# Fitting a minibinder to a DUF1987 protein

A leucine on a helix marks this site on a DUF1987 domain-containing protein from Catalimonadaceae. Its partner here is a 63-residue helical minibinder.

Target: MEPLQIAATPTSPEVQMNAQKGHFILRGVSDEEDALGFYFPLIQWMDNYVQHSQDHTTLDIQLKYFNTASAKALFEIVKRMGVLHKSGKNIEVNWFYDAEDPVLKEDIEQFADLTDVPINVTSGAQLS

Starting binder: SRSRLFYILIFLEEMDPDEALKFLDKLIKKSGGEEKEIAKEFREDLKKDPEKFKKKIKEYLKQ

Backbone model:
């Protein structure tokens, strides 16, 4: 399965999807008005990946900011990690926040508490 | 920061009715106080008229 790689812009994150390693990275700022349009290729990529996934899959989210539309897309992405988890595969979801941004930490924690996908909410000192 | 109710609303907006009912059942079981009562109200609204419920969620989120 071919990797999916998207370079960051001021309003959209860097995306790195590596099927062979089972490692996914979202990094930067997610502030697109049409966030579901931006994330749609990633979501389709994940729908294909879940059919022939690695035994262990890691999603690392390193977003300094995400808008309302991005929150909806991230929910759909986390659901695909949930598909793997429910199928008996090993998953790890790490959501990093800047230690100096307690508002971001609280937003991530509210998101994480409302999903049945286990999420590690982790301070990332190197995000700034 | 965004409130817990805000996240409940945006998640409900993305779910189909069956998924939303399961989500609300879990909230009712896990939560107490005002959140539990709101989740019960949402569950009844959703069961009564799913389309009207979705419009209500969208209207709420526009505020």
């Amino acid at each position: 399965m071919e990797p999916l790689q998207i370079a960051a812009t001021p309003t959209s994150p860097e995306v790195q999807m590596n099927a062979q390693k089972g490692h996914f990275i979202l990094r930067g700022v997610s502030d697109e008005e049409d966030a579901l349009g931006f994330y749609f290729p990633l979501i389709q990529w994940m729908d294909n990946y879940v059919q022939h996934s690695q035994d262990h899959t890691t999603l690392d989210i390193q977003l300094k900011y995400f808008n309302t539309a991005s929150a909806k897309a991230l929910f759909e992405i986390v659901k695909r990690m949930g598909v793997l988890h429910k199928s008996g595969k090993n998953i790890e979801v790490n959501w990093f926040y800047d230690a100096e941004d307690p508002v971001l930490k609280e937003d991530i924690e509210q998101f994480a508490d409302l999903t049945d996908v286990p999420i590690n909410v982790t301070s990332g000192a190197q995000l700034s | 920061s965004r409130s817990r109710l805000f996240y409940i609303l945006i998640f409900l907006e993305e779910m189909d009715p069956d998924e939303a009912l399961k989500f609300l059942d879990k909230l009712i079981k896990k939560s107490g106080g005002e959140e539990k009562e709101i989740a019960k109200e949402f569950r009844e609204d959703l069961k009564k008229d799913p389309e009207k419920f979705k419009k209500k969620i969208k209207e709420y989120l526009k505020q």

That leucine, target L114, forms a nonpolar patch with F75 and F111, bordered by basic K72 and K79 and acidic E76, D107, D113 and D116. All structures and binding effects here are computed, not measured. Each round swaps binder residues in the parent, the best design so far, which changes only when a variant beats it.

## Round 1

Does F11I+K26E+K56M make the binder less effective in the prediction?

Result: Yes, less effective. On helix 1, I11 still touches target F75 and L114 but loses F111. E26 gives up a salt bridge to target D116, while position 56 has no steady contact. Either loss could matter.

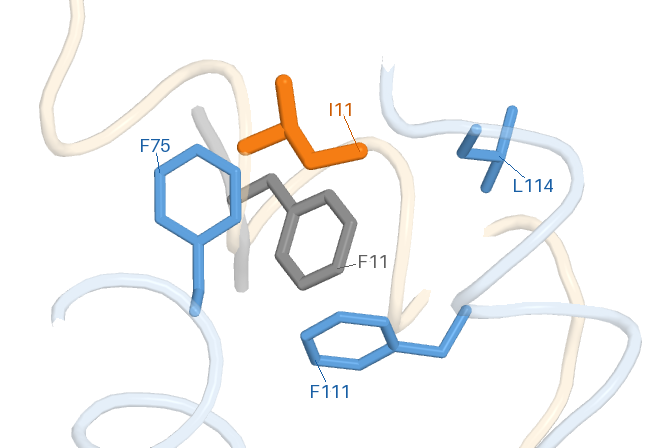
F11I, with the old side chain gray, the new one orange, and target F75, F111 and L114 blue. Here and below, any dashes link polar atoms that lie close in one sampled model; only those that persist from model to model count as bonds in the text.

## Round 2

Does Y7Q leave predicted binding intact?

Result: No, it impairs it severely. Y7, on helix 1, lies against target D107, Q110 and F111. With glutamine, the binder cannot be placed reliably, suggesting that this spot needs a ring's broad surface.

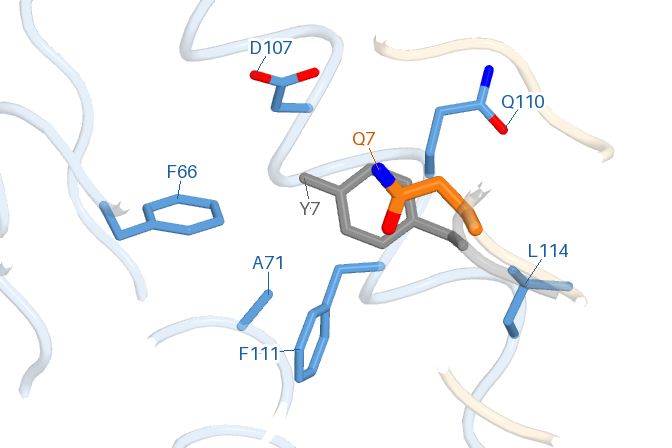
Y7Q, laid onto the parent's pose, with target F66, D107, Q110 and F111.

## Round 3

In which direction does R2E+Y7F+F23Y push modelled binding?

Result: Nowhere; it stays about level. E2 loses the arginine's contacts, including a salt bridge to target D107. However, F7 adds target F66 and A71, and Y23 hydrogen-bonds to the target's L114 backbone. Gains and losses may cancel.

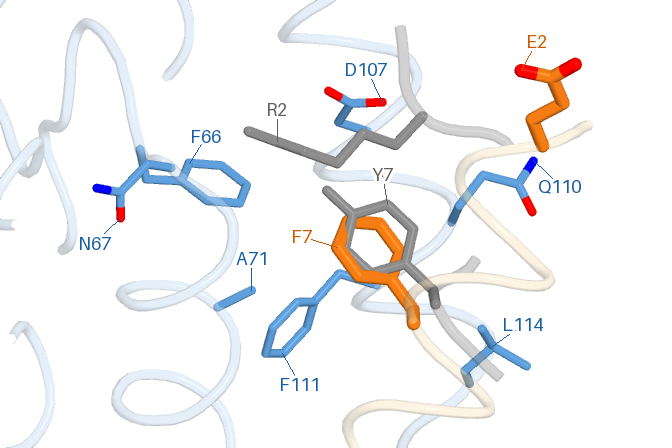
Y7F and R2E with target F66, N67, A71 and D107.

## Round 4

What would you expect from S1M+R4N+K26E?

Result: Expect much weaker binding. In the parent, S1 hydrogen-bonds to target E106, while R4 and K26 pair with target D113 and D116. No dependable complex emerges, perhaps because the acidic border loses several partners at once.

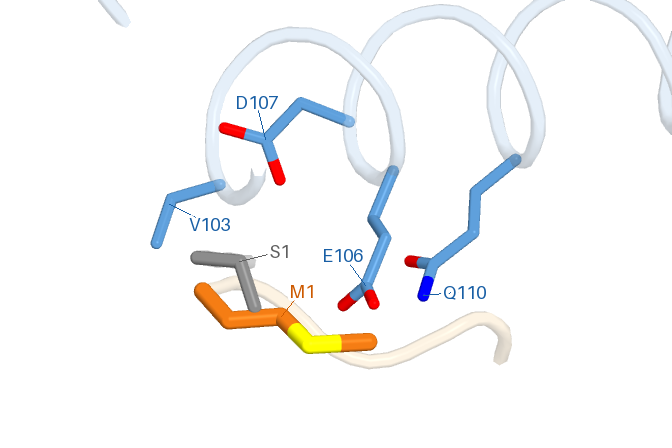
S1M with target V103, E106, D107 and Q110.

## Round 5

Does M15V retain, exceed or fall short of the parent's predicted binding?

Result: It falls short. Both side chains touch target F75 from the loop after helix 1, so contacts alone do not explain the drop. Flexible methionine may fit the ring better than short, branched valine.

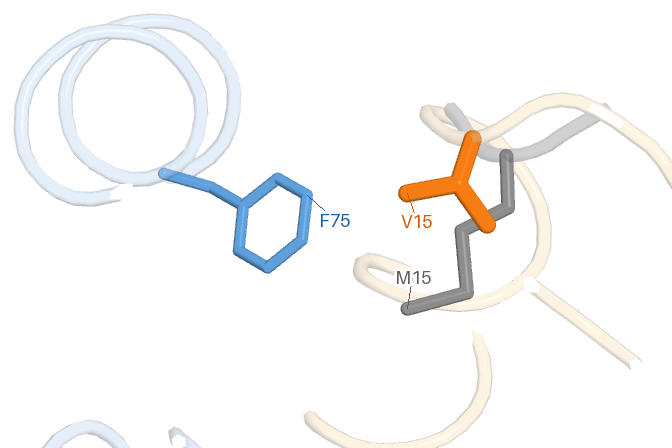
M15V beside target F75.

## Round 6

In your view, does R2I+Y7F+F23W push computed affinity up or down?

Result: Up, and this becomes the parent. I2 trades the salt bridge for packing against target F66, T68 and D107, keeping its backbone hydrogen bond. F7 adds target F66 and L114. On helix 2, W23 both covers target L114 and hydrogen-bonds to its backbone, as an indole can. Better nonpolar fit probably helps, but no single swap can be credited.

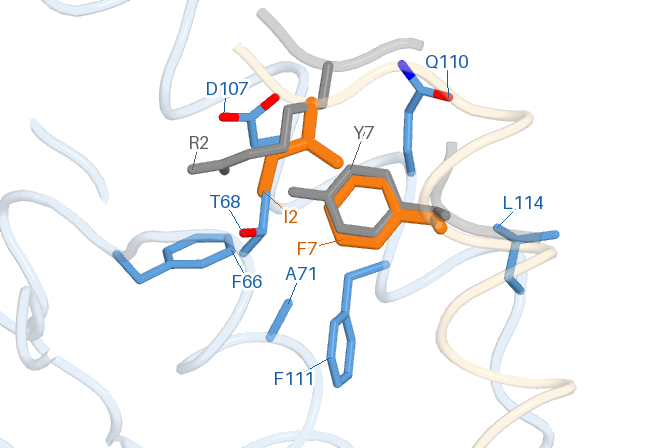
R2I and Y7F with target F66, T68, D107 and L114.

## Round 7

Is M15Y predicted to render the binder less effective?

Result: Yes, far less effective. M15 rests on target F75, whereas the tyrosine variant finds no convincing placement. A rigid ring may be too bulky here.

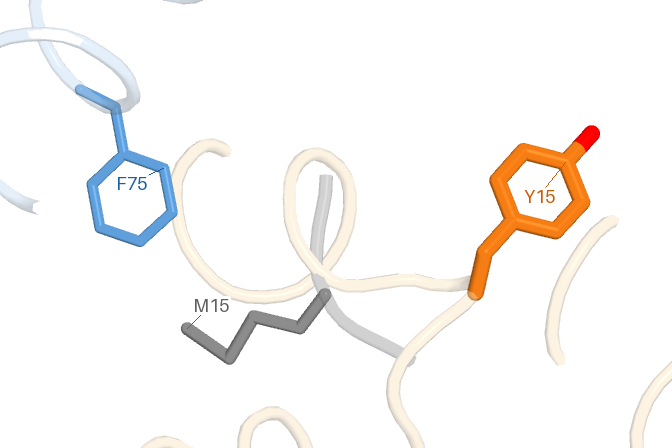
M15Y, laid onto the parent's pose, beside target F75.

## Round 8

Does E14A+K22E+K62A leave modelled binding intact?

Result: Yes, and it improves it, so all three carry forward. A14 loses target K72 but keeps F75, and its backbone hydrogen-bonds to target K79. Removing a negative charge beside target E76 plausibly relieves repulsion. Positions 22 and 62 make no steady contact, though their contribution cannot be excluded.

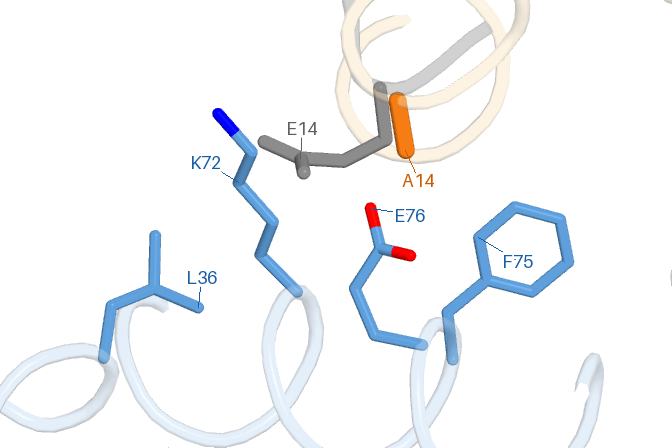
E14A with target L36, K72, F75 and E76.

## Round 9

Which way does K36R push predicted binding?

Result: It essentially stays put, and so does the parent. Binder position 36, on helix 3, keeps its charge, and neither side chain engages the target.

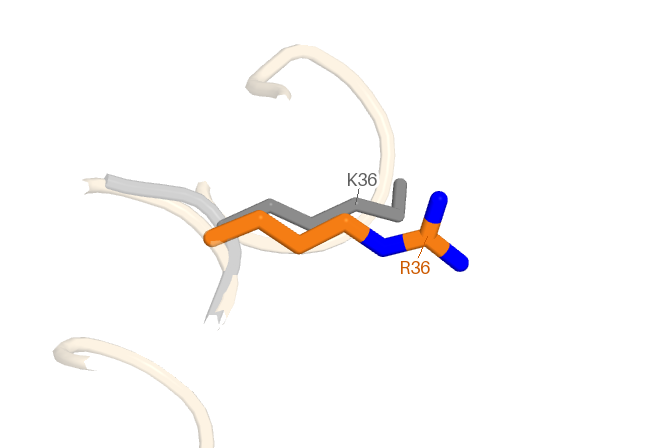
K36R, with no target residue near enough to draw.

## Round 10

What would you expect if the binder carried F6T?

Result: Expect stronger binding, probably; this is the new parent. F6, on helix 1, leans on target T68, which T6 only grazes. Binder I2 also loses T68, while binder E13 gains packing against target K72. These contacts do not clearly explain the improvement.

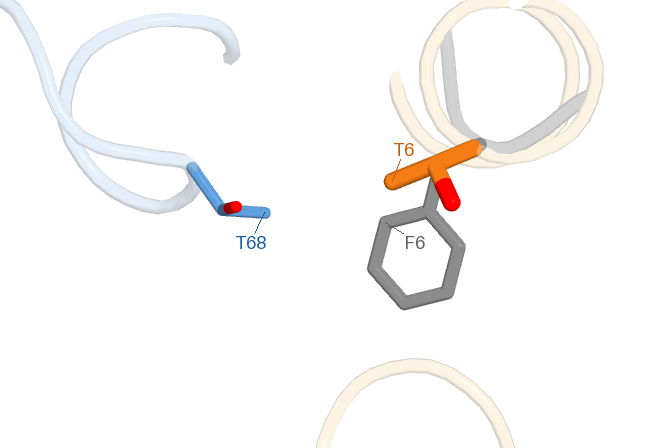
F6T beside target T68.

## Round 11

Does S1F retain, exceed or fall short of the parent's computed binding?

Result: It falls short. At the binder's N-terminus, serine and phenylalanine alike just brush target V103 and D107. The ring gains no packing, but why it hurts is unclear.

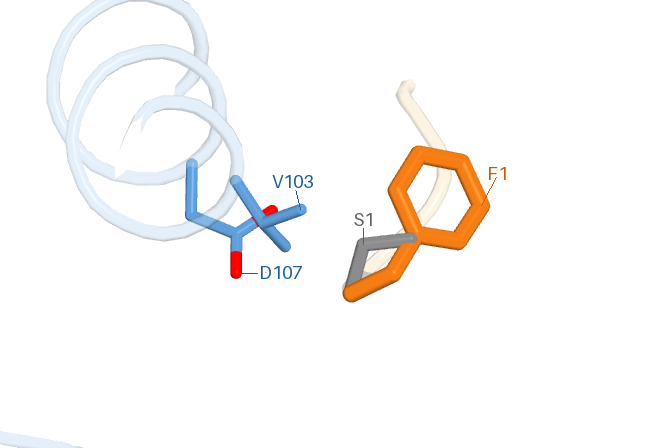
S1F with target V103 and D107.

## Round 12

Would you say E19Y+K26R+L27V moves predicted affinity up or down?

Result: Down. Along helix 2, Y19 exchanges a salt bridge with target K79 for a hydrogen bond to target D116. R26 still pairs with D116, and position 27 still only skims target L114. The lost charge pair is a plausible cause, though not tested alone.

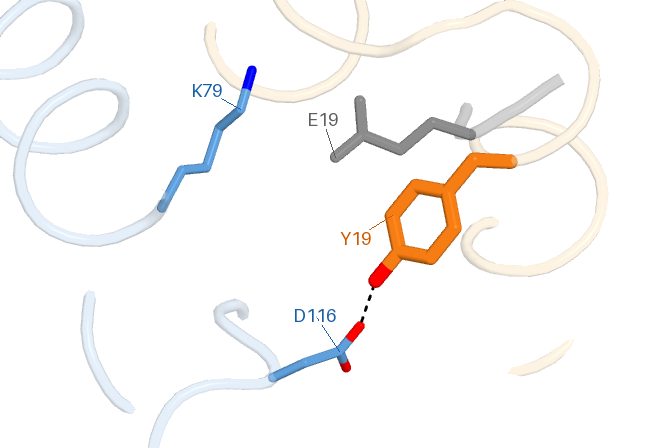
E19Y with target K79 and D116.

## Round 13

Does F7Y+A14M+W23F make the modelled binder less effective?

Result: No; about equally effective. Y7 loses target F66 but hydrogen-bonds to D107. M14 spreads across target L36, K72, F75 and E76, without the bond to K79. F23 keeps its packing against target L114 but loses the hydrogen bond. These trades may balance.

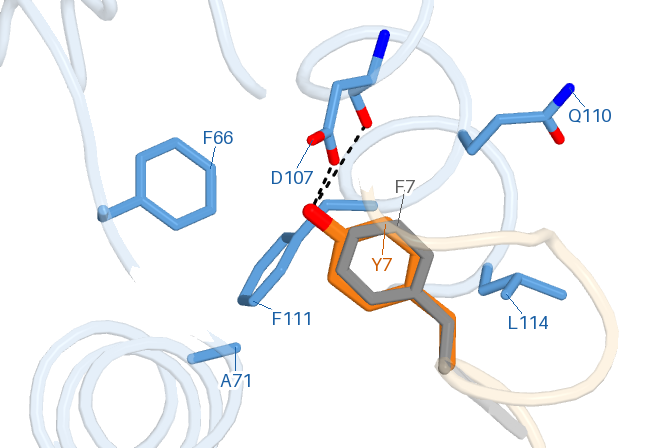
F7Y with target F66, D107, Q110 and F111.

## Round 14

Does F11I+A14E+E19D leave computed binding intact?

Result: No, it impairs it greatly. I11 loses target F111 and T115, E14 returns a negative charge near target E76, and the shorter D19 no longer pairs with target K79. Binder M15 also leaves target F75. Poorer packing and charge matching probably add up.

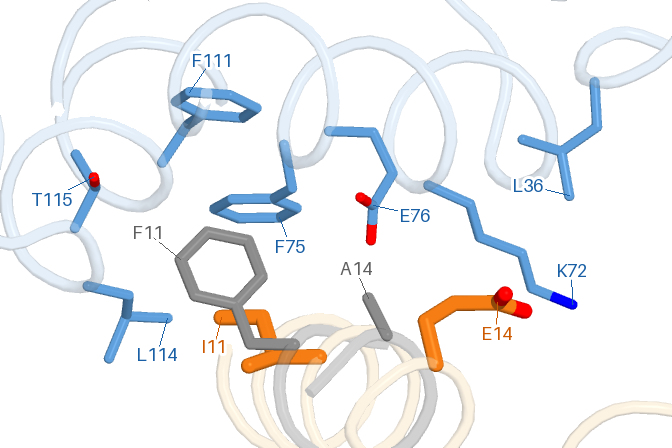
F11I and A14E with target K72, F75, E76, F111 and T115.

## Round 15

In which direction does K26E push predicted binding?

Result: Nowhere much. Binder position 26 loses its salt bridge to target D116, and binder K30 loses its bridge to target D113. Both seem dispensable. That points toward the other swaps in rounds 1 and 4, although the parent differed then.

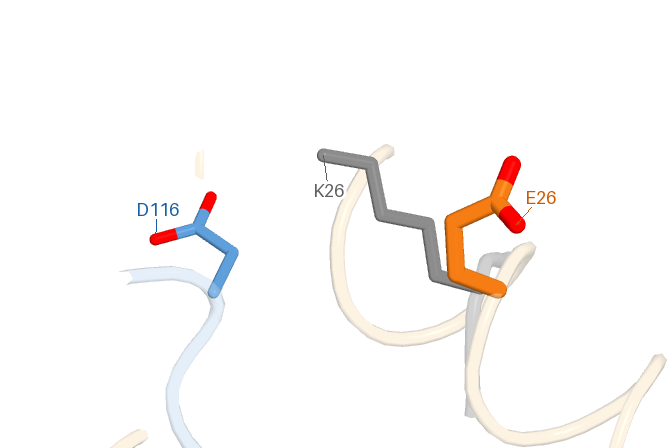
K26E beside target D116.

## Round 16

What would you expect of I2T+E19Y+W23L against the target?

Result: Expect much weaker binding, with no trustworthy bound arrangement. The parent's I2 contacts target F66, E19 pairs with target K79, and W23 holds target L114. Disturbing these together may remove too much support.

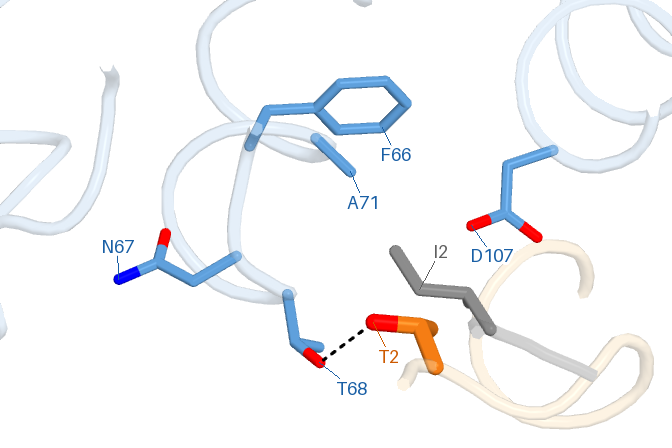
I2T with target F66, N67, T68, A71 and D107.

## Round 17

Does I2H+M15D+W23H retain, exceed or fall short of the parent's modelled binding?

Result: It falls far short, and its placement is uncertain. More polar side chains replace those lying against target F66, F75 and L114, and they probably suit these oily surfaces poorly.

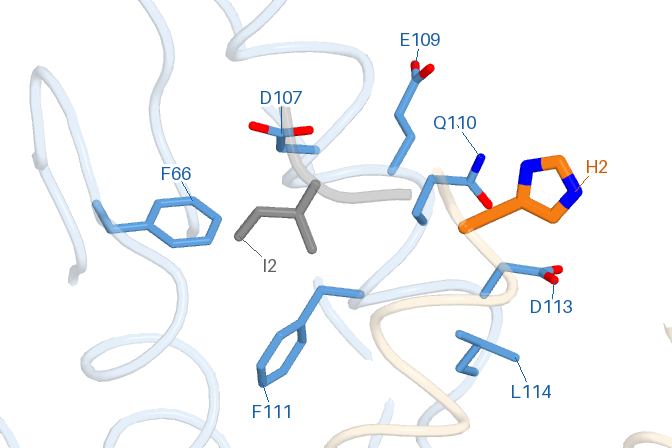
I2H, laid onto the parent's pose, with target F66, D107, Q110 and F111.

## What this target wants

The best design comes from round 10 and carries R2I+F6T+Y7F+E14A+K22E+F23W+K62A. Its interface is confidently modelled, and it is predicted to bind far better than the start.

Final binder: SISRLTFILIFLEAMDPDEALEWLDKLIKKSGGEEKEIAKEFREDLKKDPEKFKKKIKEYLAQ

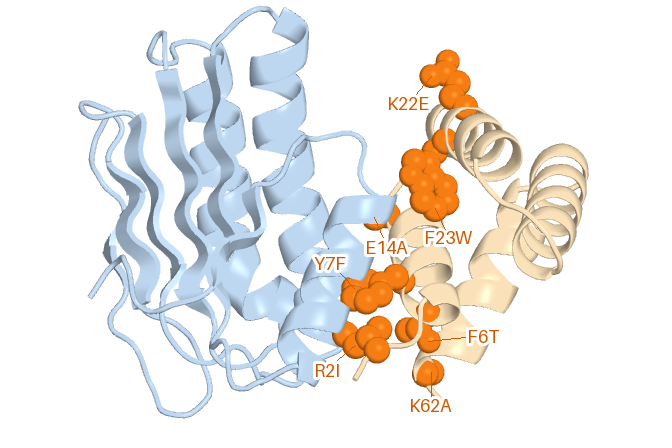
The final complex, with the target pale blue, the binder pale orange, and side chains changed from the start as orange spheres.

The predictions favor aromatic rings at binder positions 7 and 11, against target F111 and L114. Phenylalanine or tyrosine appears to serve at 7, and phenylalanine at 11. Around them, they favor methionine at 15 against target F75, threonine over phenylalanine at 6 and, judging from combined swaps, isoleucine at 2, an uncharged residue at 14 and an aromatic at 23.

At the border, the best design pairs binder R4, E13 and E19 with target D113, K72 and K79 respectively, though none of these pairs is tested alone. The bridge from binder K26 appears optional.

In the binder, the predictions disfavor glutamine at 7, valine or tyrosine at 15, and phenylalanine at 1. With less certainty, they argue against shrinking F11, replacing E19, placing an acid beside target E76, or making the nonpolar contacts polar.